# Side-chain changes in a minibinder against UPF0250 protein LF41_1822

A tryptophan two residues from the end of the chain was the landmark of this site on UPF0250 protein LF41_1822, from Pseudomonadota. It lay in a set of strands, with helices and loops nearby, and it faced a helical minibinder of 81 residues. Every structure and binding effect described here was predicted, and none was measured.

The target sequence: MEIKSDNPDHGFQFPGTFELSAMGAADKDLQAELPKLLMAAGIDVVHESVSWKHSSNGKYVSVRIAFKADSREQYDAAHAALRAHPEVKWTL

The starting binder: MSAEARRRLDSMVAQFPKLSPEDKKVFLQWVKDEIRESRSMKGLFSQLTPGDKKAFVQRLREKAKGIPASALDELEAFLNQ

Each mutant was built on, and compared with, the best design so far, called the template.

1. Phenylalanine in place of Glu22 and histidine in place of Glu37, both in the binder's second helix, gave much lower predicted affinity. Glu22 had hydrogen-bonded to target Asn57, and Glu37 had formed salt bridges with target Lys53 and Arg64. The phenylalanine lay against target Tyr60 instead, the histidine found no lasting partner, and the binder shifted. Losing those polar links probably hurt, though the cost could not be divided between the changes.

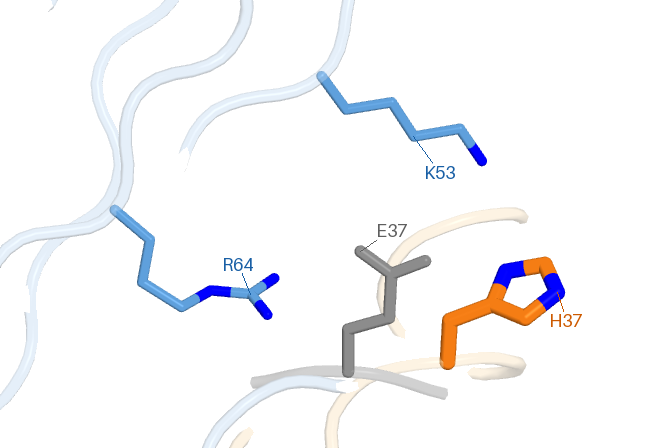
Histidine (orange) in place of binder Glu37 (gray), with target Lys53 and Arg64 in blue. In every panel, a dashed line is a polar contact in that particular model; the discussion ignores those that don't recur across predictions.

2. With isoleucine in place of Trp30, in the second helix, predicted affinity was lower. The tryptophan had spread across target Ser21, Ala22, Met23, Ser62 and Trp90 through Leu92, hydrogen-bonding to Ser62. Isoleucine reached only Met23, suggesting that a branched hydrocarbon was a poor substitute for a flat ring with a polar nitrogen.

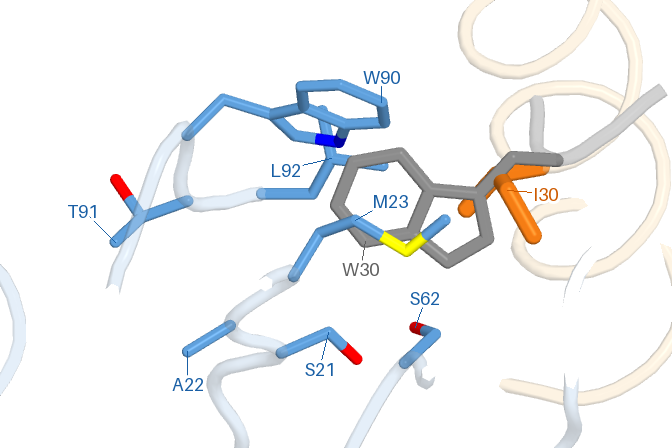
Isoleucine in place of binder Trp30, with target residues including Met23, Ser62 and Trp90.

3. Tyrosine in place of Glu4 and valine in place of Arg8, in the first helix, left predicted affinity about the same. Position 4 exchanged a salt bridge with target Arg72 for contact with target Gly11 and Phe12, perhaps an even trade. Arg8 had only grazed target Leu92, so little was lost when valine made no stable contact.

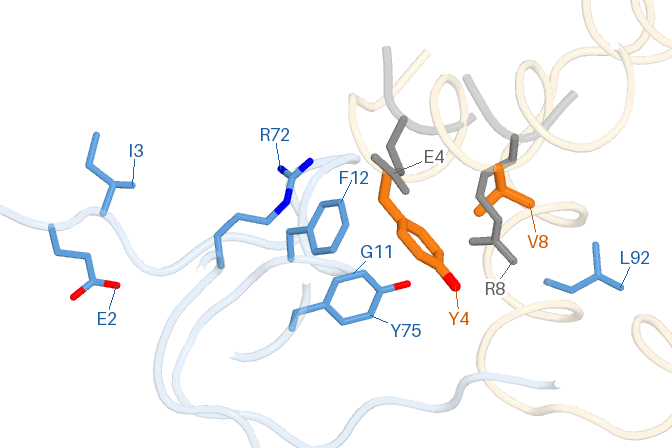
Tyrosine in place of binder Glu4 and valine in place of Arg8, with target Gly11, Phe12, Arg72 and Leu92.

4. Methionine in place of Lys32, in the second helix, gave higher predicted affinity. Neither side chain kept in touch with the target, so the contacts did not explain the gain. This mutant became the template.

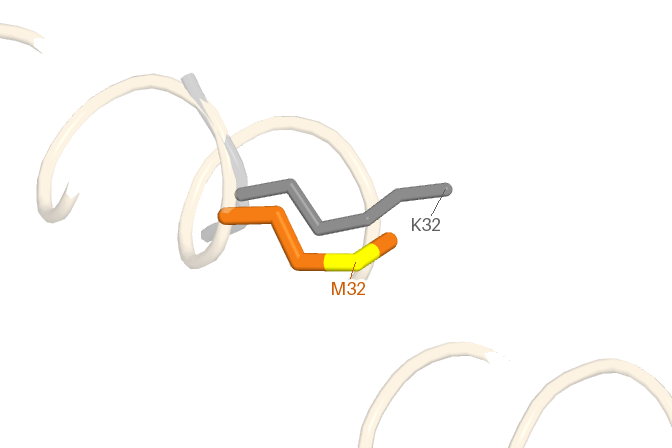
Methionine in place of binder Lys32, with no target residue near enough to draw.

5. Glutamate in place of Asp33 in the second helix, with leucine in place of Arg39 in the third, made no real difference to predicted affinity. The salt bridge from position 33 to target Lys53 faded to a glancing contact, suggesting that it was dispensable. Both residues at position 39 merely brushed target Glu19.

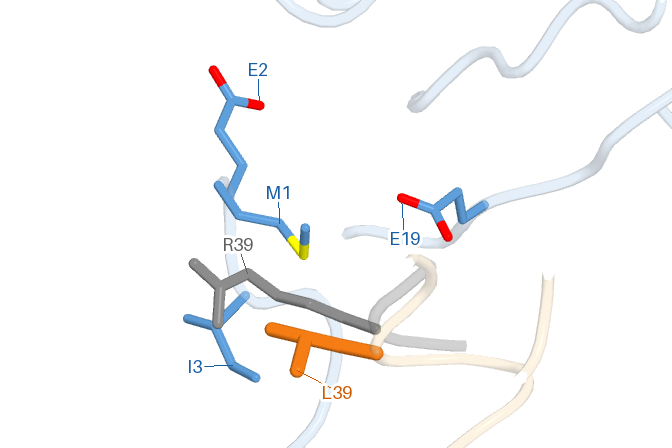
Leucine in place of binder Arg39, with target Met1, Glu2, Ile3 and Glu19.

6. Threonine in place of Ser11, in the first helix, and histidine in place of Asp33 lowered predicted affinity. Position 11 lost its hydrogen bond to target Arg83, and His33 rested against target Lys53 without a salt bridge. Binder Glu37 also lost its bridges to target Lys53 and Arg64, and this wider loss of charge pairing may have mattered.

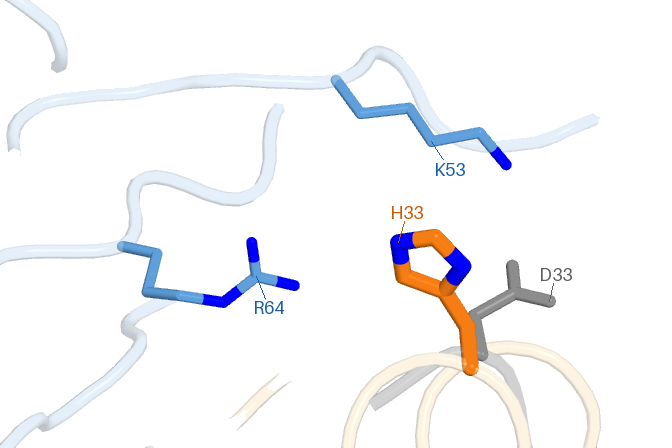
Histidine in place of binder Asp33, with target Lys53 and Arg64.

7. With aspartate in place of Ser11 and isoleucine in place of Val31, predicted affinity was higher. The hydrogen bond from position 11 to target Arg83 became a salt bridge, while position 31, in the second helix, stayed against target Leu92. The new charge pair was a plausible cause, but the larger hydrophobic side chain could also have helped. Both changes entered the template.

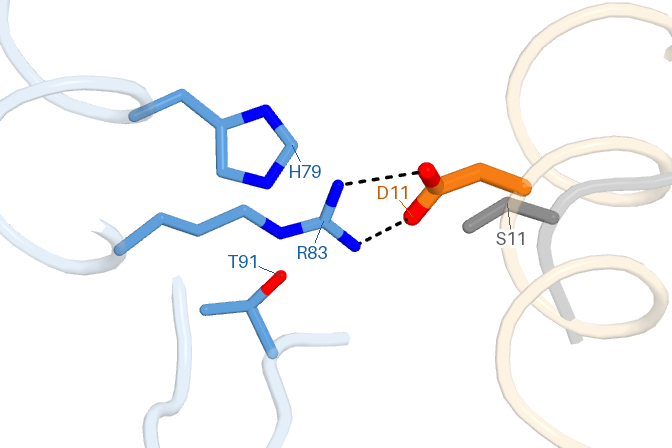
Aspartate in place of binder Ser11, with target His79, Arg83 and Thr91.

8. Phenylalanine in place of Glu22, now with isoleucine in place of Met41 in the third helix, sent predicted affinity far lower. The hydrogen bond to target Asn57 disappeared, and the ring hardly reached target Tyr60. Position 41 still met target Leu92, but binder Ile31 no longer did. Both mutants carrying Phe22 had fared badly, which cast suspicion on it without isolating it.

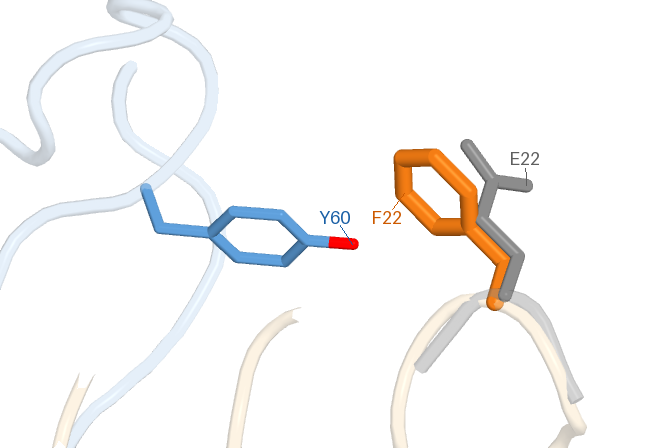
Phenylalanine in place of binder Glu22, with target Tyr60 and the old binder laid onto the new pose.

9. Arginine in place of Val26 in the second helix and leucine in place of Gln47 in the third produced much lower predicted affinity. Position 26 moved from target Asn57 to Tyr60 and Trp90, and position 47 let go of target His10. Binder Asp23 lost its packing against those same two aromatic rings, so the long arginine may have crowded it out.

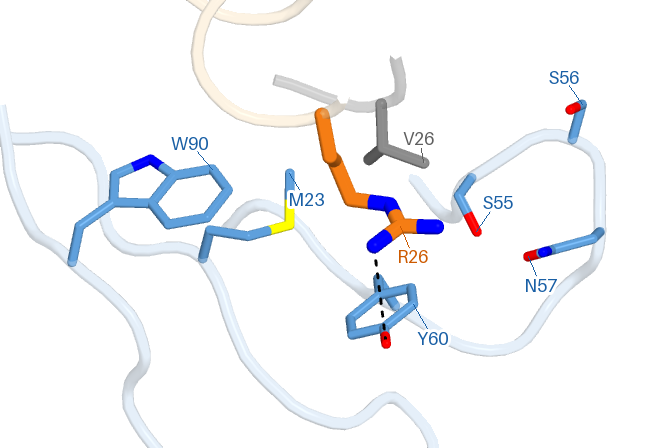
Arginine in place of binder Val26, with target residues including Asn57, Tyr60 and Trp90.

10. For asparagine in place of Glu4 and tryptophan in place of Asp11, predicted affinity came out lower. Asparagine kept a hydrogen bond to target Arg72, and tryptophan lay against target Arg83, Trp90 and Thr91, but the salt bridges to both arginines were gone. Binder Phe27 and Ile31 also came away from target Leu92. The added bulk apparently did not repay these losses.

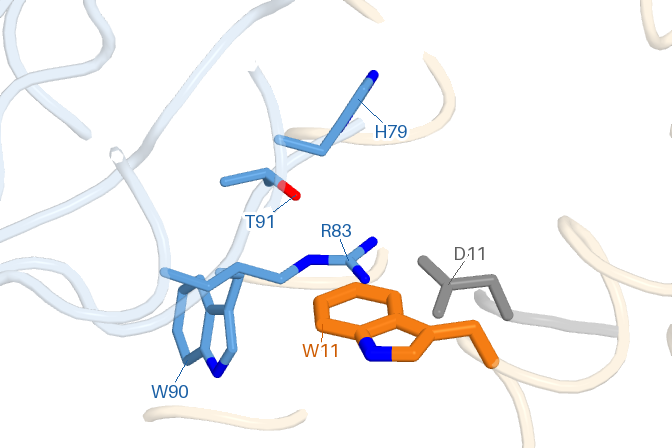
Tryptophan in place of binder Asp11, with target His79, Arg83, Trp90 and Thr91.

11. Valine in place of Trp30 lowered predicted affinity. It touched target Met23 and Trp90 but gave up the rest of the tryptophan's footprint, including the hydrogen bond to target Ser62. Like isoleucine, it seemed to lack the shape and polarity for this patch.

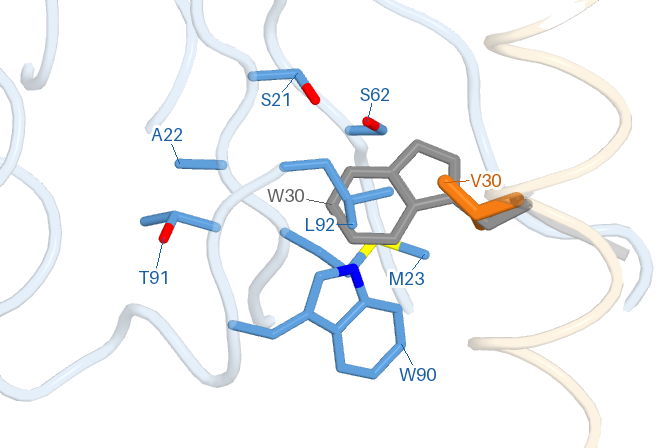
Valine in place of binder Trp30, with target residues including Met23, Ser62 and Trp90.

12. With tryptophan in place of Arg7 in the first helix and threonine in place of Gln29 in the second, predicted affinity was essentially unchanged. Arg7 had sat near the like charge of target Arg72, whereas tryptophan settled against target Phe12, Tyr75 and His79. Threonine made fuller contact with target Ser56. Binder Glu4 lost its bridge to target Arg72, however, and gains and losses may have cancelled.

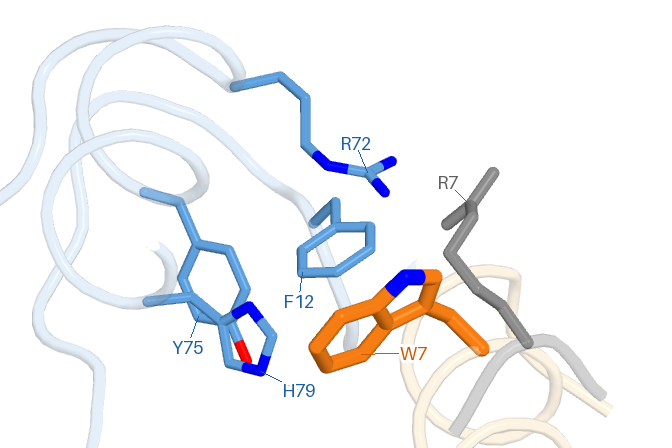
Tryptophan in place of binder Arg7, with target Phe12, Arg72, Tyr75 and His79.

13. Methionine in place of Arg7 and leucine in place of Ile31 led to lower predicted affinity. Methionine left target Arg72 for Phe12 and Tyr75, and leucine kept the contact with target Leu92, so neither looked harmful locally. The cost may have arisen elsewhere, as binder Glu4, Glu22 and Asp23 lost interactions with target Arg72, Asn57 and Tyr60, respectively.

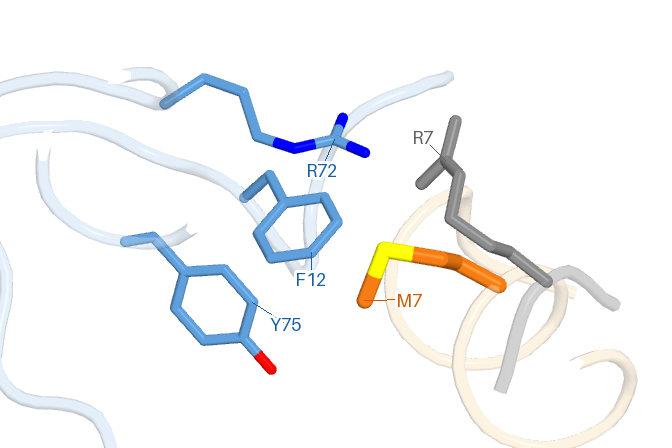
Methionine in place of binder Arg7, with target Phe12, Arg72 and Tyr75.

14. Lysine in place of Ser40, in the third helix, made predicted affinity lower. It lay against target Glu19, as serine had, and added hydrogen bonds to the backbone of target Glu19 and Leu92. These contacts did not account for the decline.

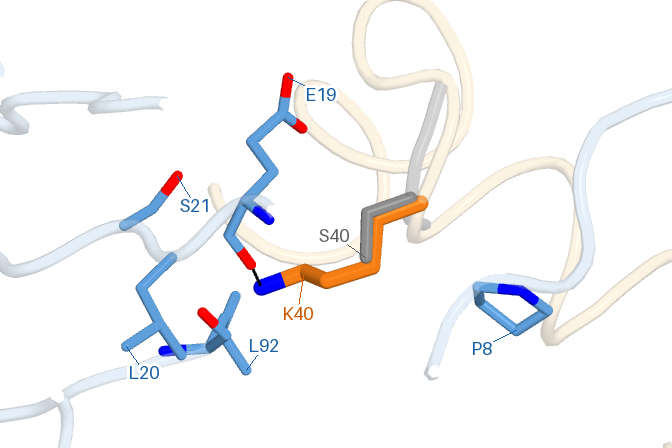
Lysine in place of binder Ser40, with target residues including Glu19 and Leu92.

15. Isoleucine in place of Trp30, repeated on the current template, gave far lower predicted affinity. Once more the broad footprint shrank to target Met23, and the hydrogen bond to target Ser62 vanished. A new salt bridge between binder Asp23 and target Lys89 evidently could not compensate.

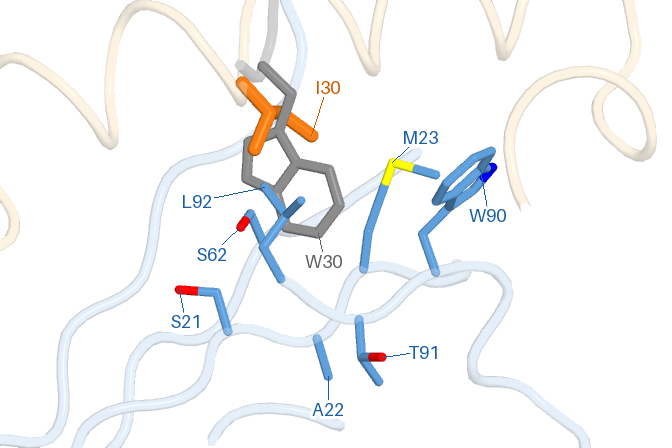
Isoleucine in place of binder Trp30, with target residues including Ser21, Met23, Ser62 and Leu92.

16. Aspartate in place of Glu4 and histidine in place of Trp30 yielded higher predicted affinity. Aspartate retained the bridge to target Arg72 and the contact with target Phe12, adding a hydrogen bond to that residue's backbone. Histidine still covered target Met23, Ser62 and Leu92, and its hydrogen bonds went to target Ser21 and Trp90 rather than Ser62. A smaller polar ring plausibly suited this partly polar surface, though either change could have supplied the gain. Both were carried forward.

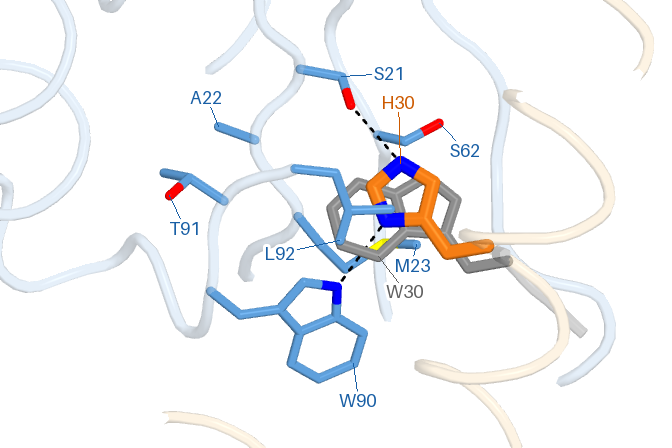
Histidine in place of binder Trp30, with target residues including Ser21, Met23, Ser62 and Trp90.

17. After lysine in place of Arg7 and methionine in place of Leu19, predicted affinity stayed roughly level. Position 7 still held a positive charge near target Arg72, and position 19, in a binder loop, still leaned on target Trp90. Both changes preserved the local chemistry, which probably explained the result.

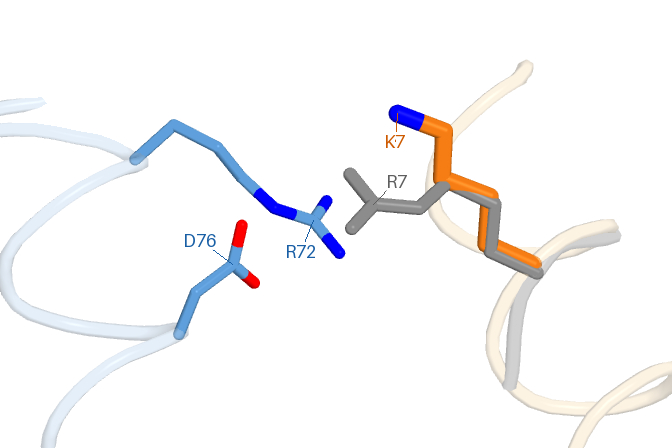
Lysine in place of binder Arg7, with target Arg72 and Asp76.

18. Glutamine in place of Val26 and tryptophan in place of Glu34, both in the second helix, resulted in lower predicted affinity. Glutamine kept contact with target Trp90 and added a hydrogen bond to target Ser56. Tryptophan covered target Glu19 through Ser21, Arg64 and Leu92, but forfeited the glutamate's hydrogen bond to Ser21 and salt bridge with Arg64. Those polar links may have been worth more than the extra packing.

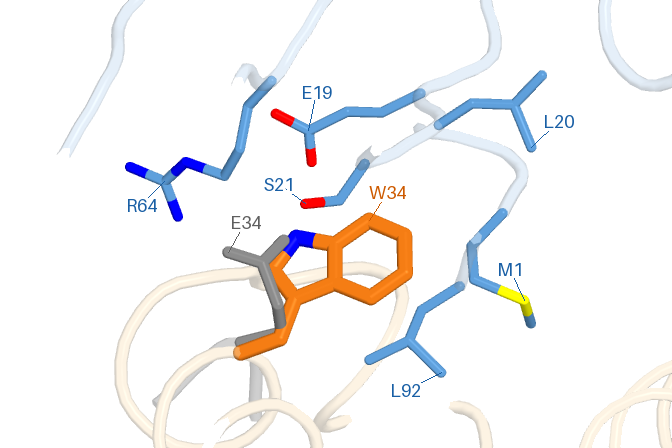
Tryptophan in place of binder Glu34, with target residues including Glu19, Ser21, Arg64 and Leu92.

The best design was mutant 16, which differed from the start by Asp4, Asp11, His30, Ile31 and Met32. Its predicted affinity was much higher than that of the starting binder, and its interface was modelled with confidence.

Its sequence: MSADARRRLDDMVAQFPKLSPEDKKVFLQHIMDEIRESRSMKGLFSQLTPGDKKAFVQRLREKAKGIPASALDELEAFLNQ

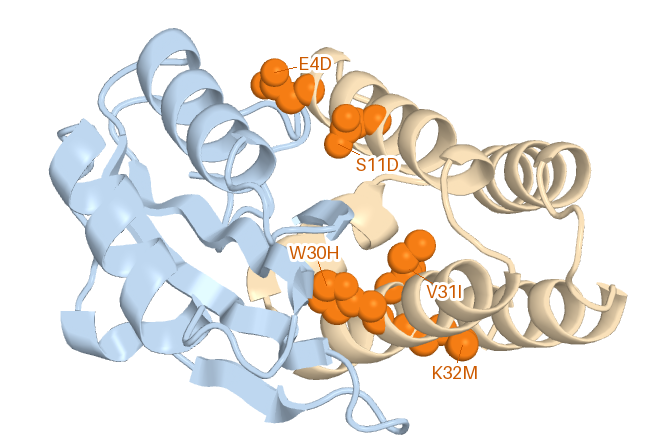
The final complex, with the target pale blue, the binder pale orange and the side chains that differ from the start as orange spheres.

What did this target want? At the centre, the predictions favored a ring able to hydrogen-bond at binder position 30, either histidine or tryptophan. Around it, the binder's hydrophobic Met12, Leu19, Val26, Phe27 and Ile31 covered target Trp90 and Leu92. The favored design also met the target's positive charges with acids: positions 4 and 11 faced Arg72 and Arg83, while positions 33, 34 and 37 faced Lys53 and Arg64. Off the interface, methionine was preferred to lysine at position 32.

The predictions argued most clearly against isoleucine or valine at binder position 30, and against lysine at 40. With less certainty, because the changes came in pairs, they disfavored arginine at 26 and rings in place of the acids at 11, 22, 33, 34 and 37.